# Supplementary Note: Interface Mutations in an Fv Against a PAC Domain-Containing Protein

## The target and its site

The target is a PAC domain-containing protein from Pseudomonadota; the sequence used may be only one domain of it. PAC motifs typically accompany PAS domains, a widespread family of sensory modules.

Target sequence: MINEFISKKALIAENKRLTQKIIEIEKQNQVVLDNSPVCTKIIDLDYNLQFMSASGVKALDIDDITEFYGTPYPLEFYTKSFKNDMILSLKKCHKTNEIVIHEAPIIDLNGNTLWFHSTIVPIGNDEGELDYFLVFSTDITKFKSLD

The binder is an antibody Fv, a paired VH and VL. Residues are numbered sequentially along each chain, not by an antibody scheme.

Starting VH and VL: VH: EVQLQQSGPELVQPGASVKISCKTSGYSFTGYMMHWVKQSHGKSLEWIGGIYPMFGKASYKQSFKDKATLTVDKSSSTAYMELNSLTSEDSAVYYCATMEGEYWGQGTLVTVSA VL: DILLTQSPAILSVSPGERVSFSCRASQSIVKHLHWFQQRINGSPRLLIEYANKLASGIPSRFSGSGSGTDFTLTINSVESEDIADYYCQQPLSLPFTFGSGTKLEIK

A model of the two together, with the target as the first chain:
């Protein structure tokens, strides 16, 4: 090995190969997120939405989720209960640096009540300091509609 | 200080339409659903419908779908309800409310006279 | 639609007595029940949210309990200013629904 023997031409070729591999990995990751039934969200330390995966966008019938990036989470059409419980859960996760779980209903844009089981995971940077939150939400509405 | 200020009383003829306003202040208008509630004299409260101000999307109780139309003007933080084809059964006090009933307007009396 | 049944229609009590209001839902609403007070010629006033949480500015003599289908509003020592109609309301499922109300009278 013999990094000292790599020519400029060989280094350019390796860079191109690595770039193409990165593109393929990014596409594969997007396919996983797009096909997951679990809504994955990234929430920053100011409690603003930075990302929502496709299952949540579909469940909430949102036309363009990018309009909400950088705006407060929970979103406008969430119930008062869901907003309050989620905010408290995010603050608890922020303070304790521990996973927090909650369940709450929302009313979607079409007036349907949806129940979500949400898991909030604190994510650290390379130095172990809290960087952002991952929120995983699963629609459990069918389990709540069993009378 | 959150305020919901409704337009004044309406005395109208059968078959007419009326548009009630609910001007809001002191909170994020687009952050909460706005609800409209009917109360006939001596009767309970009845939910008419609600609107998501950011999207302008409304949901209605089935019995009001052909009676009421909910709209918003985000620039003035004002919600509106229009009632059409009025009859004496539409005579009532109408309220706007938000934050799941934490704040209510003062009510608007609509009287449909024969 | 979720039906809310309030009982009794009228409560008549003396000042200082403890009084309880009942609200029953036609299906489980978990804890998603609000209680409102409405004085004559007034707008509804939120007393209790989500079954047992006292709303801002409401005296501590008011409390709520219950979950599922059975809910109770309690005034532990009734005062003359408590003369009003009391309504339960569910904020869980559209259409939102109210109970028929209970009138509180003071002897």
């Amino acid at each position: 090995m013999i990094n000292e023997f790599i020519s400029k031409k060989a280094l350019i070729a390796e860079n191109k190969r690595l770039t193409q591999k990165i593109i393929e990995i990014e596409k594969q990751n997007q396919v996983v997120l797009d096909n997951s039934p679990v809504c994955t969200k990234i929430i920053d330390l100011d409690y603003n939405l930075q990302f929502m995966s496709a299952s949540g966008v579909k469940a909430l019938d949102i036309d363009d989720i990018t309009e909400f990036y950088g705006t407060p989470y929970p979103l406008e059409f969430y119930t008062k209960s869901f907003k309050n419980d989620m905010i408290l859960s995010l603050k608890k996760c922020h303070k304790t640096n521990e996973i927090v779980i909650h369940e709450a209903p929302i009313i979607d844009l079409n007036g349907n009540t949806l129940w979500f089981h949400s898991t909030i995971v604190p994510i650290g940077n390379d130095e172990g300091e809290l960087d952002y939150f991952l929120v995983f939400s699963t629609d459990i509405t069918k389990f709540k509609s069993l009378d | 200080e959150v305020q919901l200020q409704q337009s004044g009383p309406e005395l109208v003829q059968p078959g007419a339409s009326v548009k009630i306003s609910c001007k809001t202040s002191g909170y994020s208008f687009t952050g909460y659903m706005m609800h409209w509630v009917k109360q006939s004299h001596g009767k309970s409260l009845e939910w008419i419908g609600g609107i998501y101000p950011m999207f302008g999307k409304a949901s209605y109780k089935q019995s009001f779908k052909d009676k009421a139309t909910l709209t918003v003007d985000k620039s003035s933080s004002t919600a509106y309800m229009e009632l059409n084809s009025l009859t004496s059964e539409d005579s009532a006090v109408y309220y706007c409310a938000t934050m799941e009933g934490e704040y209510w307007g003062q009510g608007t009396l609509v009287t449909v006279s024969a | 639609d979720i039906l809310l049944t309030q009982s009794p229609a009228i409560l008549s009590v003396s000042p200082g007595e403890r009084v309880s209001f009942s609200c029953r839902a036609s299906q489980s609403i978990v804890k998603h029940l609000h209680w409102f007070q409405q004085r004559i010629n007034g707008s509804p006033r939120l007393l209790i949210e989500y079954a047992n949480k006292l709303a801002s500015g409401i005296p501590s003599r008011f409390s709520g309990s219950g979950s599922g289908t059975d809910f109770t509003l309690t005034i532990n020592s009734v005062e003359s200013e408590d003369i009003a109609d009391y309504y339960c309301q569910q904020p869980l499922s559209l259409p939102f629904t109210f109970g028929s109300g209970t009138k509180l009278e003071i002897k």

Every structure and every ranking here is a computed estimate of interface quality, and no experiment stands behind any of them.

In the starting model, VH covers a greasy patch of the target (F68, F77, L109) with M54 and F55 of CDR-H2. Both chains reach target K80, VH through E100 and E102 and VL through E49. VL also lays V30, H32, L92, L94 and F96 along target strands carrying P105, I107, G111, T113 and W115. This design is the first baseline. Each mutant below is built on the baseline of its moment, and replaces it only if predicted binding improves.

## CDR-H2: position 52 and its neighbours

The first mutant combines VH S28N, VH Y52L and VL P91V. In the baseline, VH Y52 packs against target F77 and L109, and its side chain hydrogen-bonds to the backbone of I107 and D108. VH S28 has no lasting contact, and VL P91 only grazes I107. Predicted binding is greatly reduced, and the baseline stays. The model gives no trustworthy placement, so no new contacts can be read. Leucine cannot make tyrosine's hydrogen bonds, which may contribute, but the three mutations are not separated.

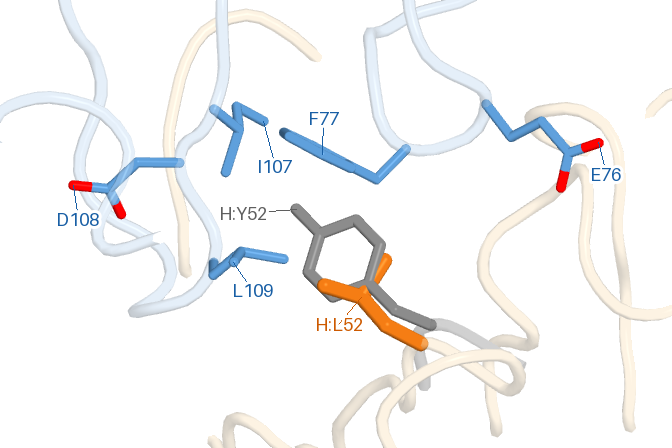
Close-up of VH Y52L, with the old side chain in gray, the new one in orange and target residues E76, F77, I107, D108 and L109 in blue. Here and below, any dashes link polar atoms that lie close in one sampled model; the description keeps to bonds found in a majority of the models.

The next mutant carries VH Y52N with VL Y50R, P91W and L94S. The baseline's VL Y50, in CDR-L2, packs on target S81 and hydrogen-bonds through its side chain to the S81 backbone; VL L94, in CDR-L3, packs on I107 and G111. The mutant scores far below the baseline, which is kept. Again the predicted complex is too uncertain to interpret. One plausible factor is charge: Y50R brings a positive group close to target K80.

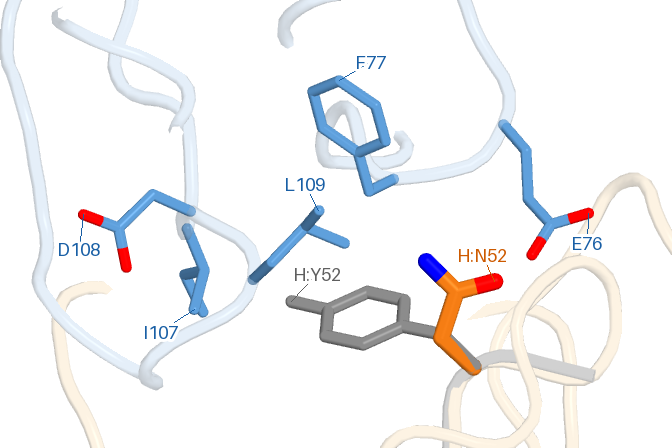
Close-up of VH Y52N laid onto the earlier design's pose, with target residues E76, F77, I107, D108 and L109.

A third mutant joins VH Y52L to G56D, A58T and M99L. VH G56 and A58 have no lasting contact in the baseline, while M99 of CDR-H3 lightly brushes target K80. There is a large predicted loss, so the baseline is unchanged. No reliable arrangement emerges, and the contacts do not show which mutation matters most.

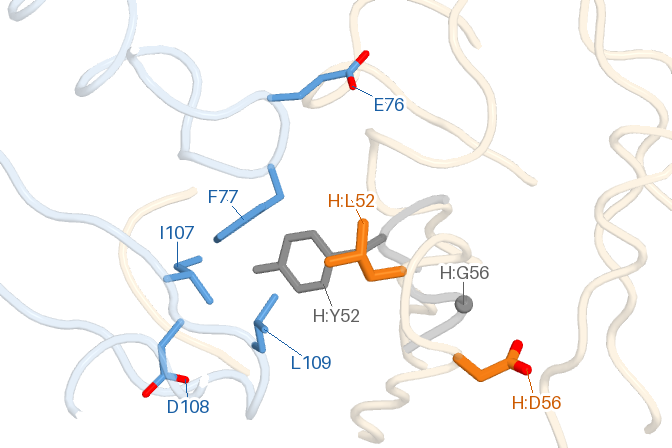
Close-up of VH Y52L and G56D, with target residues E76, F77, I107, D108 and L109.

## CDR-L3 against the strands

This mutant combines VH G31N, VL Y50W and VL L92R. The backbone of VH G31, in CDR-H1, hydrogen-bonds to target K83. VL L92 packs on P105 and W115, and its backbone hydrogen-bonds to T113. The mutant is predicted to bind much worse, and the baseline stands. The interface cannot be placed with confidence. Arginine at 92 probably suits this spot poorly, since it sets a charge where a greasy side chain met proline and tryptophan.

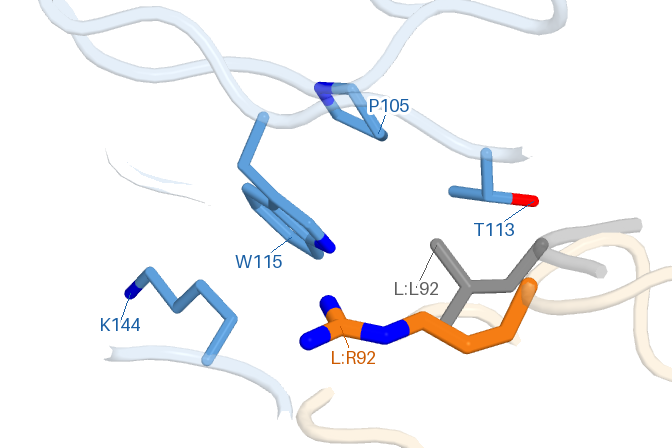
Close-up of VL L92R laid onto the earlier design's pose, with target residues P105, T113, W115 and K144.

## CDR-H1: position 28 and target E76

Here VH S28N is paired with VH G56D and VL S93A. VH S28 and G56 have no steady partner in the baseline, and VL S93 barely meets T113. Predicted binding is essentially unchanged, so the baseline is not replaced. N28 now hydrogen-bonds to target E76, while VH Y52 loses its bond to the D108 backbone. The new polar contact may be offset by the lost one.

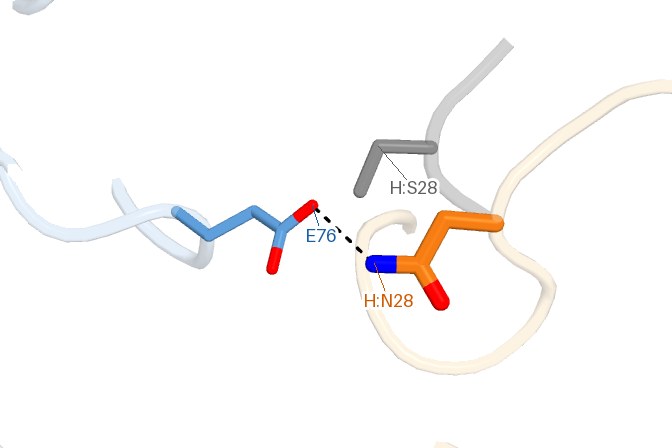
Close-up of VH S28N, with target residue E76.

Another mutant places VH S28N alongside VH A58T and G101L. None of the three original residues has a steady target contact. Predicted binding is improved, and this mutant becomes the new baseline. N28 again hydrogen-bonds to E76, and the unmutated VH K57 forms a salt bridge with target D61, giving up its hydrogen bond to N110. The G31 backbone bond to K83 and the packing of Y52 on F77 are also lost. T58 and L101 touch nothing steadily. The gain probably owes something to the added polar and charged pairing, though no single mutation can be credited.

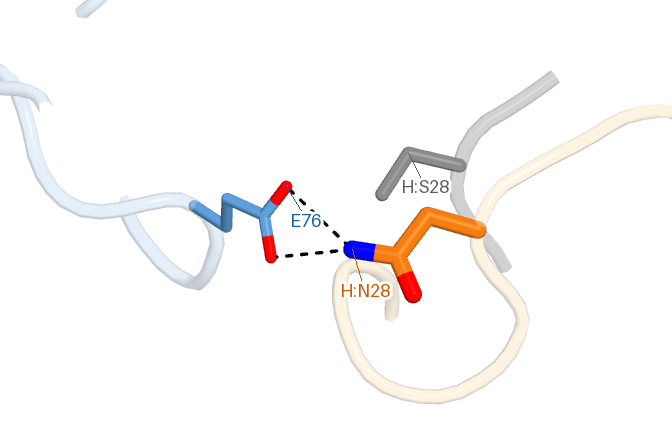
Close-up of VH S28N, with target residue E76.

## CDR-H2 beside F77 and L109

The mutations are now VH Y52L and G56D with VL P91V and S93A. In the current baseline, VH Y52 packs on L109 and hydrogen-bonds to the backbone of D108; the other three residues make slight contact or none. The mutant scores above the baseline and takes its place. L52 packs on target F77, a natural match between greasy side chains, while VL L92 loses its packing on W115. The other mutated positions gain no steady contact, so the contacts only partly explain the improvement. Y52L and G56D also appeared in mutants with large predicted losses, which suggests that their effect depends on what accompanies them.

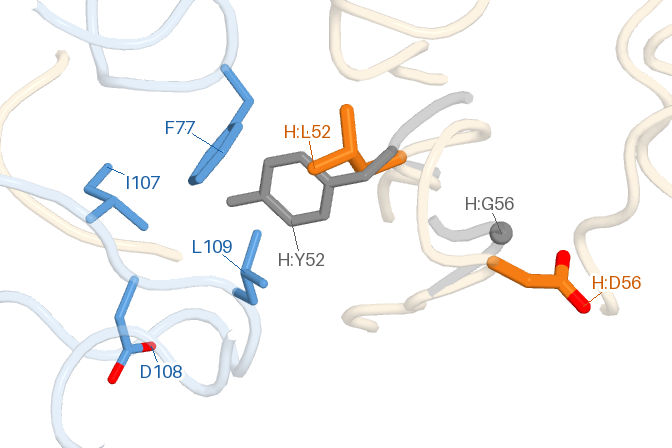
Close-up of VH Y52L and G56D, with target residues F77, I107, D108 and L109.

## CDR-L1 and CDR-L2 around K80 and S81

Next come VH N28L, VL H32Y and VL Y50D. In the baseline, N28 hydrogen-bonds to E76; H32 hydrogen-bonds to S81 and packs on P105; Y50 packs on K80 and S81 and bonds to the S81 backbone. The mutant is predicted to bind worse, and the baseline is retained. L28 merely skims E76, and VH Y32 loses its packing there. Y32 of VL packs on S81 and P105, D50 hydrogen-bonds to S81, and L92 regains W115. A likely contributor is that leucine cannot hydrogen-bond to the acidic E76.

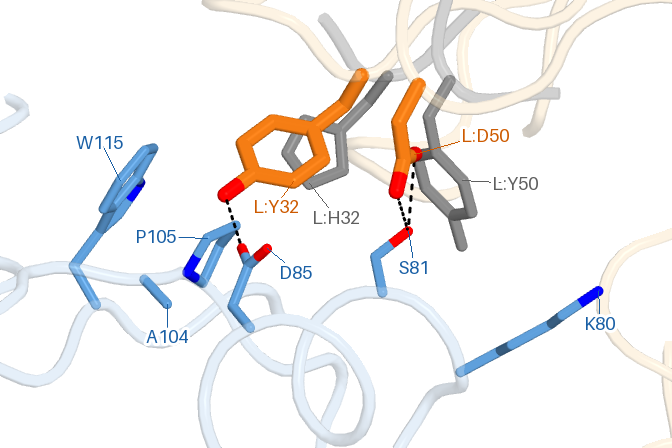
Close-up of VL H32Y and Y50D, with target residues K80, S81, D85, A104, P105 and W115.

A mutant confined to VH carries G31D, F55H and S59I. G31 lies lightly against E76 and F77, F55 packs on F68, F77 and L109, and S59 grazes N110 and G111. Predicted binding drops sharply; the baseline remains. No dependable pose is available. Histidine is more polar than phenylalanine and probably fills this greasy patch less well.

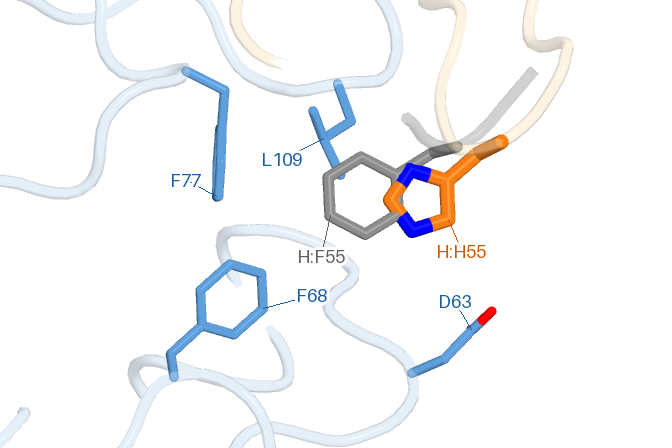
Close-up of VH F55H laid onto the earlier design's pose, with target residues D63, F68, F77 and L109.

VH N28K is then combined with VL Q27K, V30L and Y50H. Baseline N28 bonds to E76, V30 packs on W115, Y50 holds K80 and S81, and Q27 is free of the target. The result is a large predicted loss, leaving the baseline in place. K28 does form a salt bridge with E76, and L30 still packs on W115. But H50 keeps only its packing on S81, VH Y32 loses E76, and VL H32 loses its bond to S81. The new charge pair evidently does not make up for the rest; the smaller ring at 50 may be part of the reason.

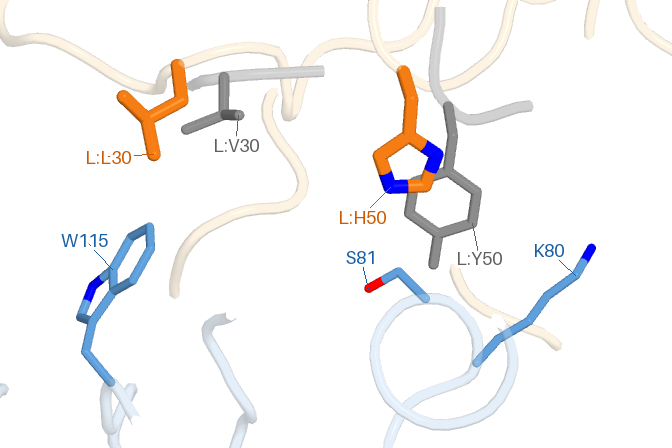
Close-up of VL Y50H and V30L, with target residues K80, S81 and W115.

The mutations in this mutant are VH K57H, VL Q27H and VL H32T. K57 holds the salt bridge with D61, H32 bonds to S81 and packs on P105, and Q27 is idle. The mutant scores far below the baseline, which carries on. The whole pose shifts. H57 packs on L109 and hydrogen-bonds to N110, T32 packs on T113 and bonds to W115, and VH M33, S59 and M99 pick up contacts. In exchange, the D61 salt bridge, the packing of VH L52 on F77 and the Y50 bond to the S81 backbone disappear. Histidine, usually neutral, is probably a weaker partner than lysine for an aspartate.

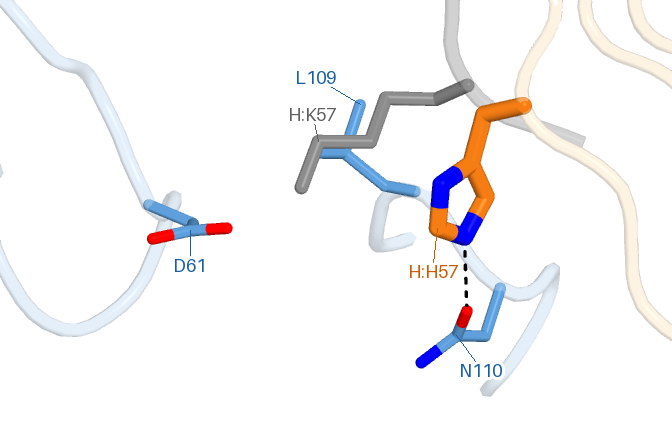
Close-up of VH K57H, with target residues D61, L109 and N110.

## CDR-H1 at E76, and the CDR-L3 strand contacts

This mutant has VH T30K, VH G31S and VL V91P, the last restoring the starting residue. T30 has no steady contact, G31 brushes E76 and F77, and V91 skims I107. Predicted binding is improved, and the mutant becomes the baseline. S31 packs on E76 and hydrogen-bonds to it, and VH Y32 gains a hydrogen bond to the same residue; VL H32 loses its bond to S81. K30 and P91 gain nothing steady. Serine offers a hydroxyl that glycine lacks, a likely help beside a glutamate, though the three mutations arrive together.

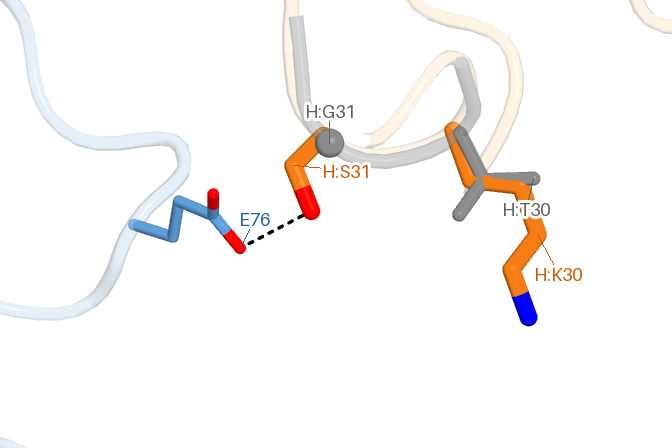
Close-up of VH G31S and T30K, with target residue E76.

VH Y32K, S59I and E102T are joined by VL L94W. Y32 packs on and bonds to E76, E102 forms a salt bridge with K80, L94 packs on I107 and G111, and S59 only grazes the target. A large predicted loss follows, and the baseline holds. The modelled interface is too unsure to read. Threonine has no charge to pair with K80, which may account for part of the loss.

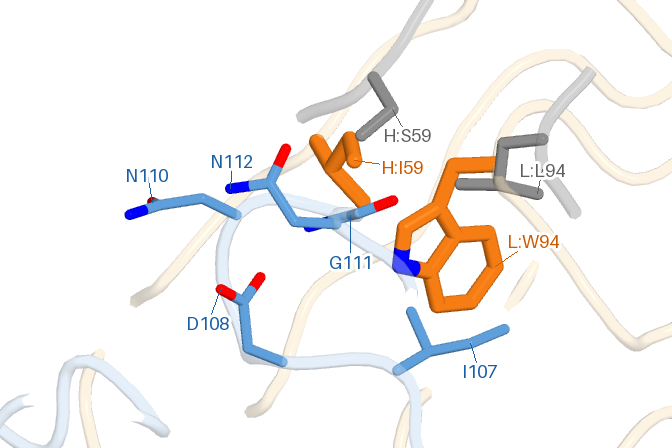
Close-up of VL L94W and VH S59I, with target residues I107, D108, N110, G111 and N112.

Another mutant brings together VH L52M, VL L92A and VL A93S. L52 now lies only lightly on F77 and L109, L92 packs on P105, T113 and W115, and A93 barely meets T113. Predicted binding is greatly reduced, so the baseline persists. No contacts can be assigned reliably. Alanine is much smaller than leucine and would likely cover less of the greasy strand surface.

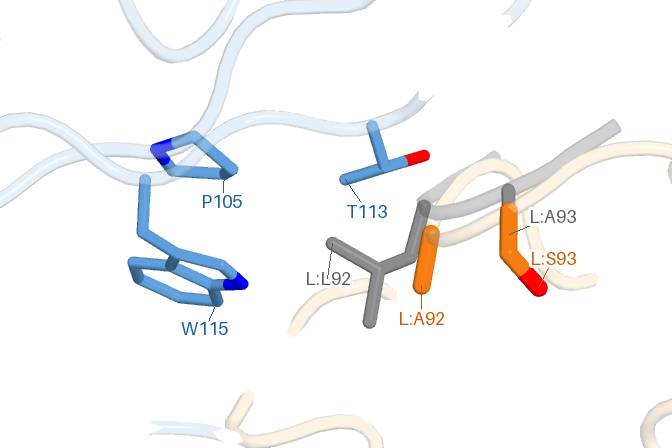
Close-up of VL L92A and A93S laid onto the earlier design's pose, with target residues P105, T113 and W115.

The last mutant combines VH N28R with VL E49L, Y50Q and F96W. N28 contacts E76, E49 forms a salt bridge with K80, Y50 packs on K80 and S81, and F96 packs on I107. It is predicted to bind far worse, and the baseline is not displaced. The model again offers no firm pose. Losing the negative charge of E49 opposite K80 is one probable cost among several possible ones.

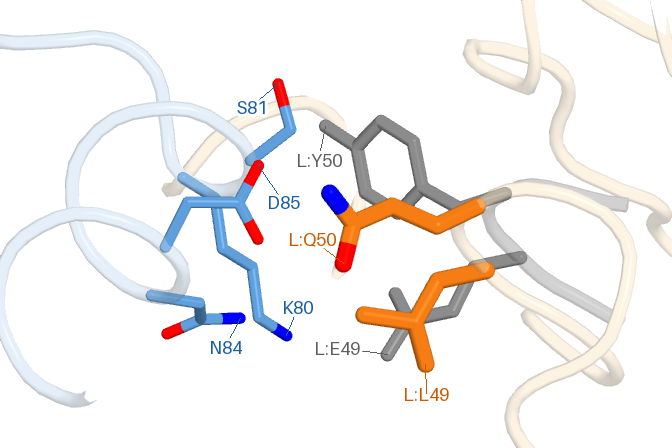
Close-up of VL Y50Q and E49L, with target residues K80, S81, N84 and D85.

## The final design

The overall best is the mutant that introduced VH T30K and G31S and restored VL P91. Relative to the start, it carries VH S28N, T30K, G31S, Y52L, G56D, A58T and G101L, and VL S93A. It is predicted to bind far better than the starting design, with moderate confidence in the modelled interface.

Final VH and VL: VH: EVQLQQSGPELVQPGASVKISCKTSGYNFKSYMMHWVKQSHGKSLEWIGGILPMFDKTSYKQSFKDKATLTVDKSSSTAYMELNSLTSEDSAVYYCATMELEYWGQGTLVTVSA VL: DILLTQSPAILSVSPGERVSFSCRASQSIVKHLHWFQQRINGSPRLLIEYANKLASGIPSRFSGSGSGTDFTLTINSVESEDIADYYCQQPLALPFTFGSGTKLEIK

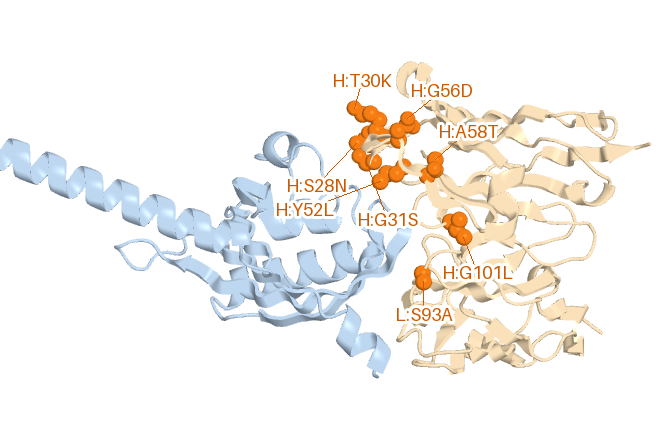
The whole final complex, with the target in pale blue, the binder in pale orange, and the side chains that differ from the start as orange spheres.

## What this target wants from a binder

The predictions favor small polar side chains in CDR-H1 facing target E76: N28 and S31, with Y32 beside them. Leucine, lysine and arginine at 28 all occur in mutants that score below their baselines, even though K28 forms a salt bridge. At 31, asparagine and aspartate also appear only in losing sets.

In CDR-H2, M54 and F55 supply greasy contact for F68, F77 and L109, and K57 supplies a positive charge for D61. Position 52 is less settled: leucine appears in both improved and much poorer mutants, so its value seems to depend on context.

Target K80 calls for acids, here VH E102 and VL E49, with VH E100 bonding to its backbone. VL Y50 spans K80 and S81, and each mutant replacing it, with arginine, tryptophan, aspartate, histidine or glutamine, is predicted to bind worse.

Along the strands, the predictions favor keeping VL L92, L94 and F96 greasy and close to their present size. What to avoid, on this evidence, is charge or lost bulk at L92, and neutral replacements for the residues that pair with K80 and D61. These losing mutations always came in company, so each lesson is a lean, not a proof.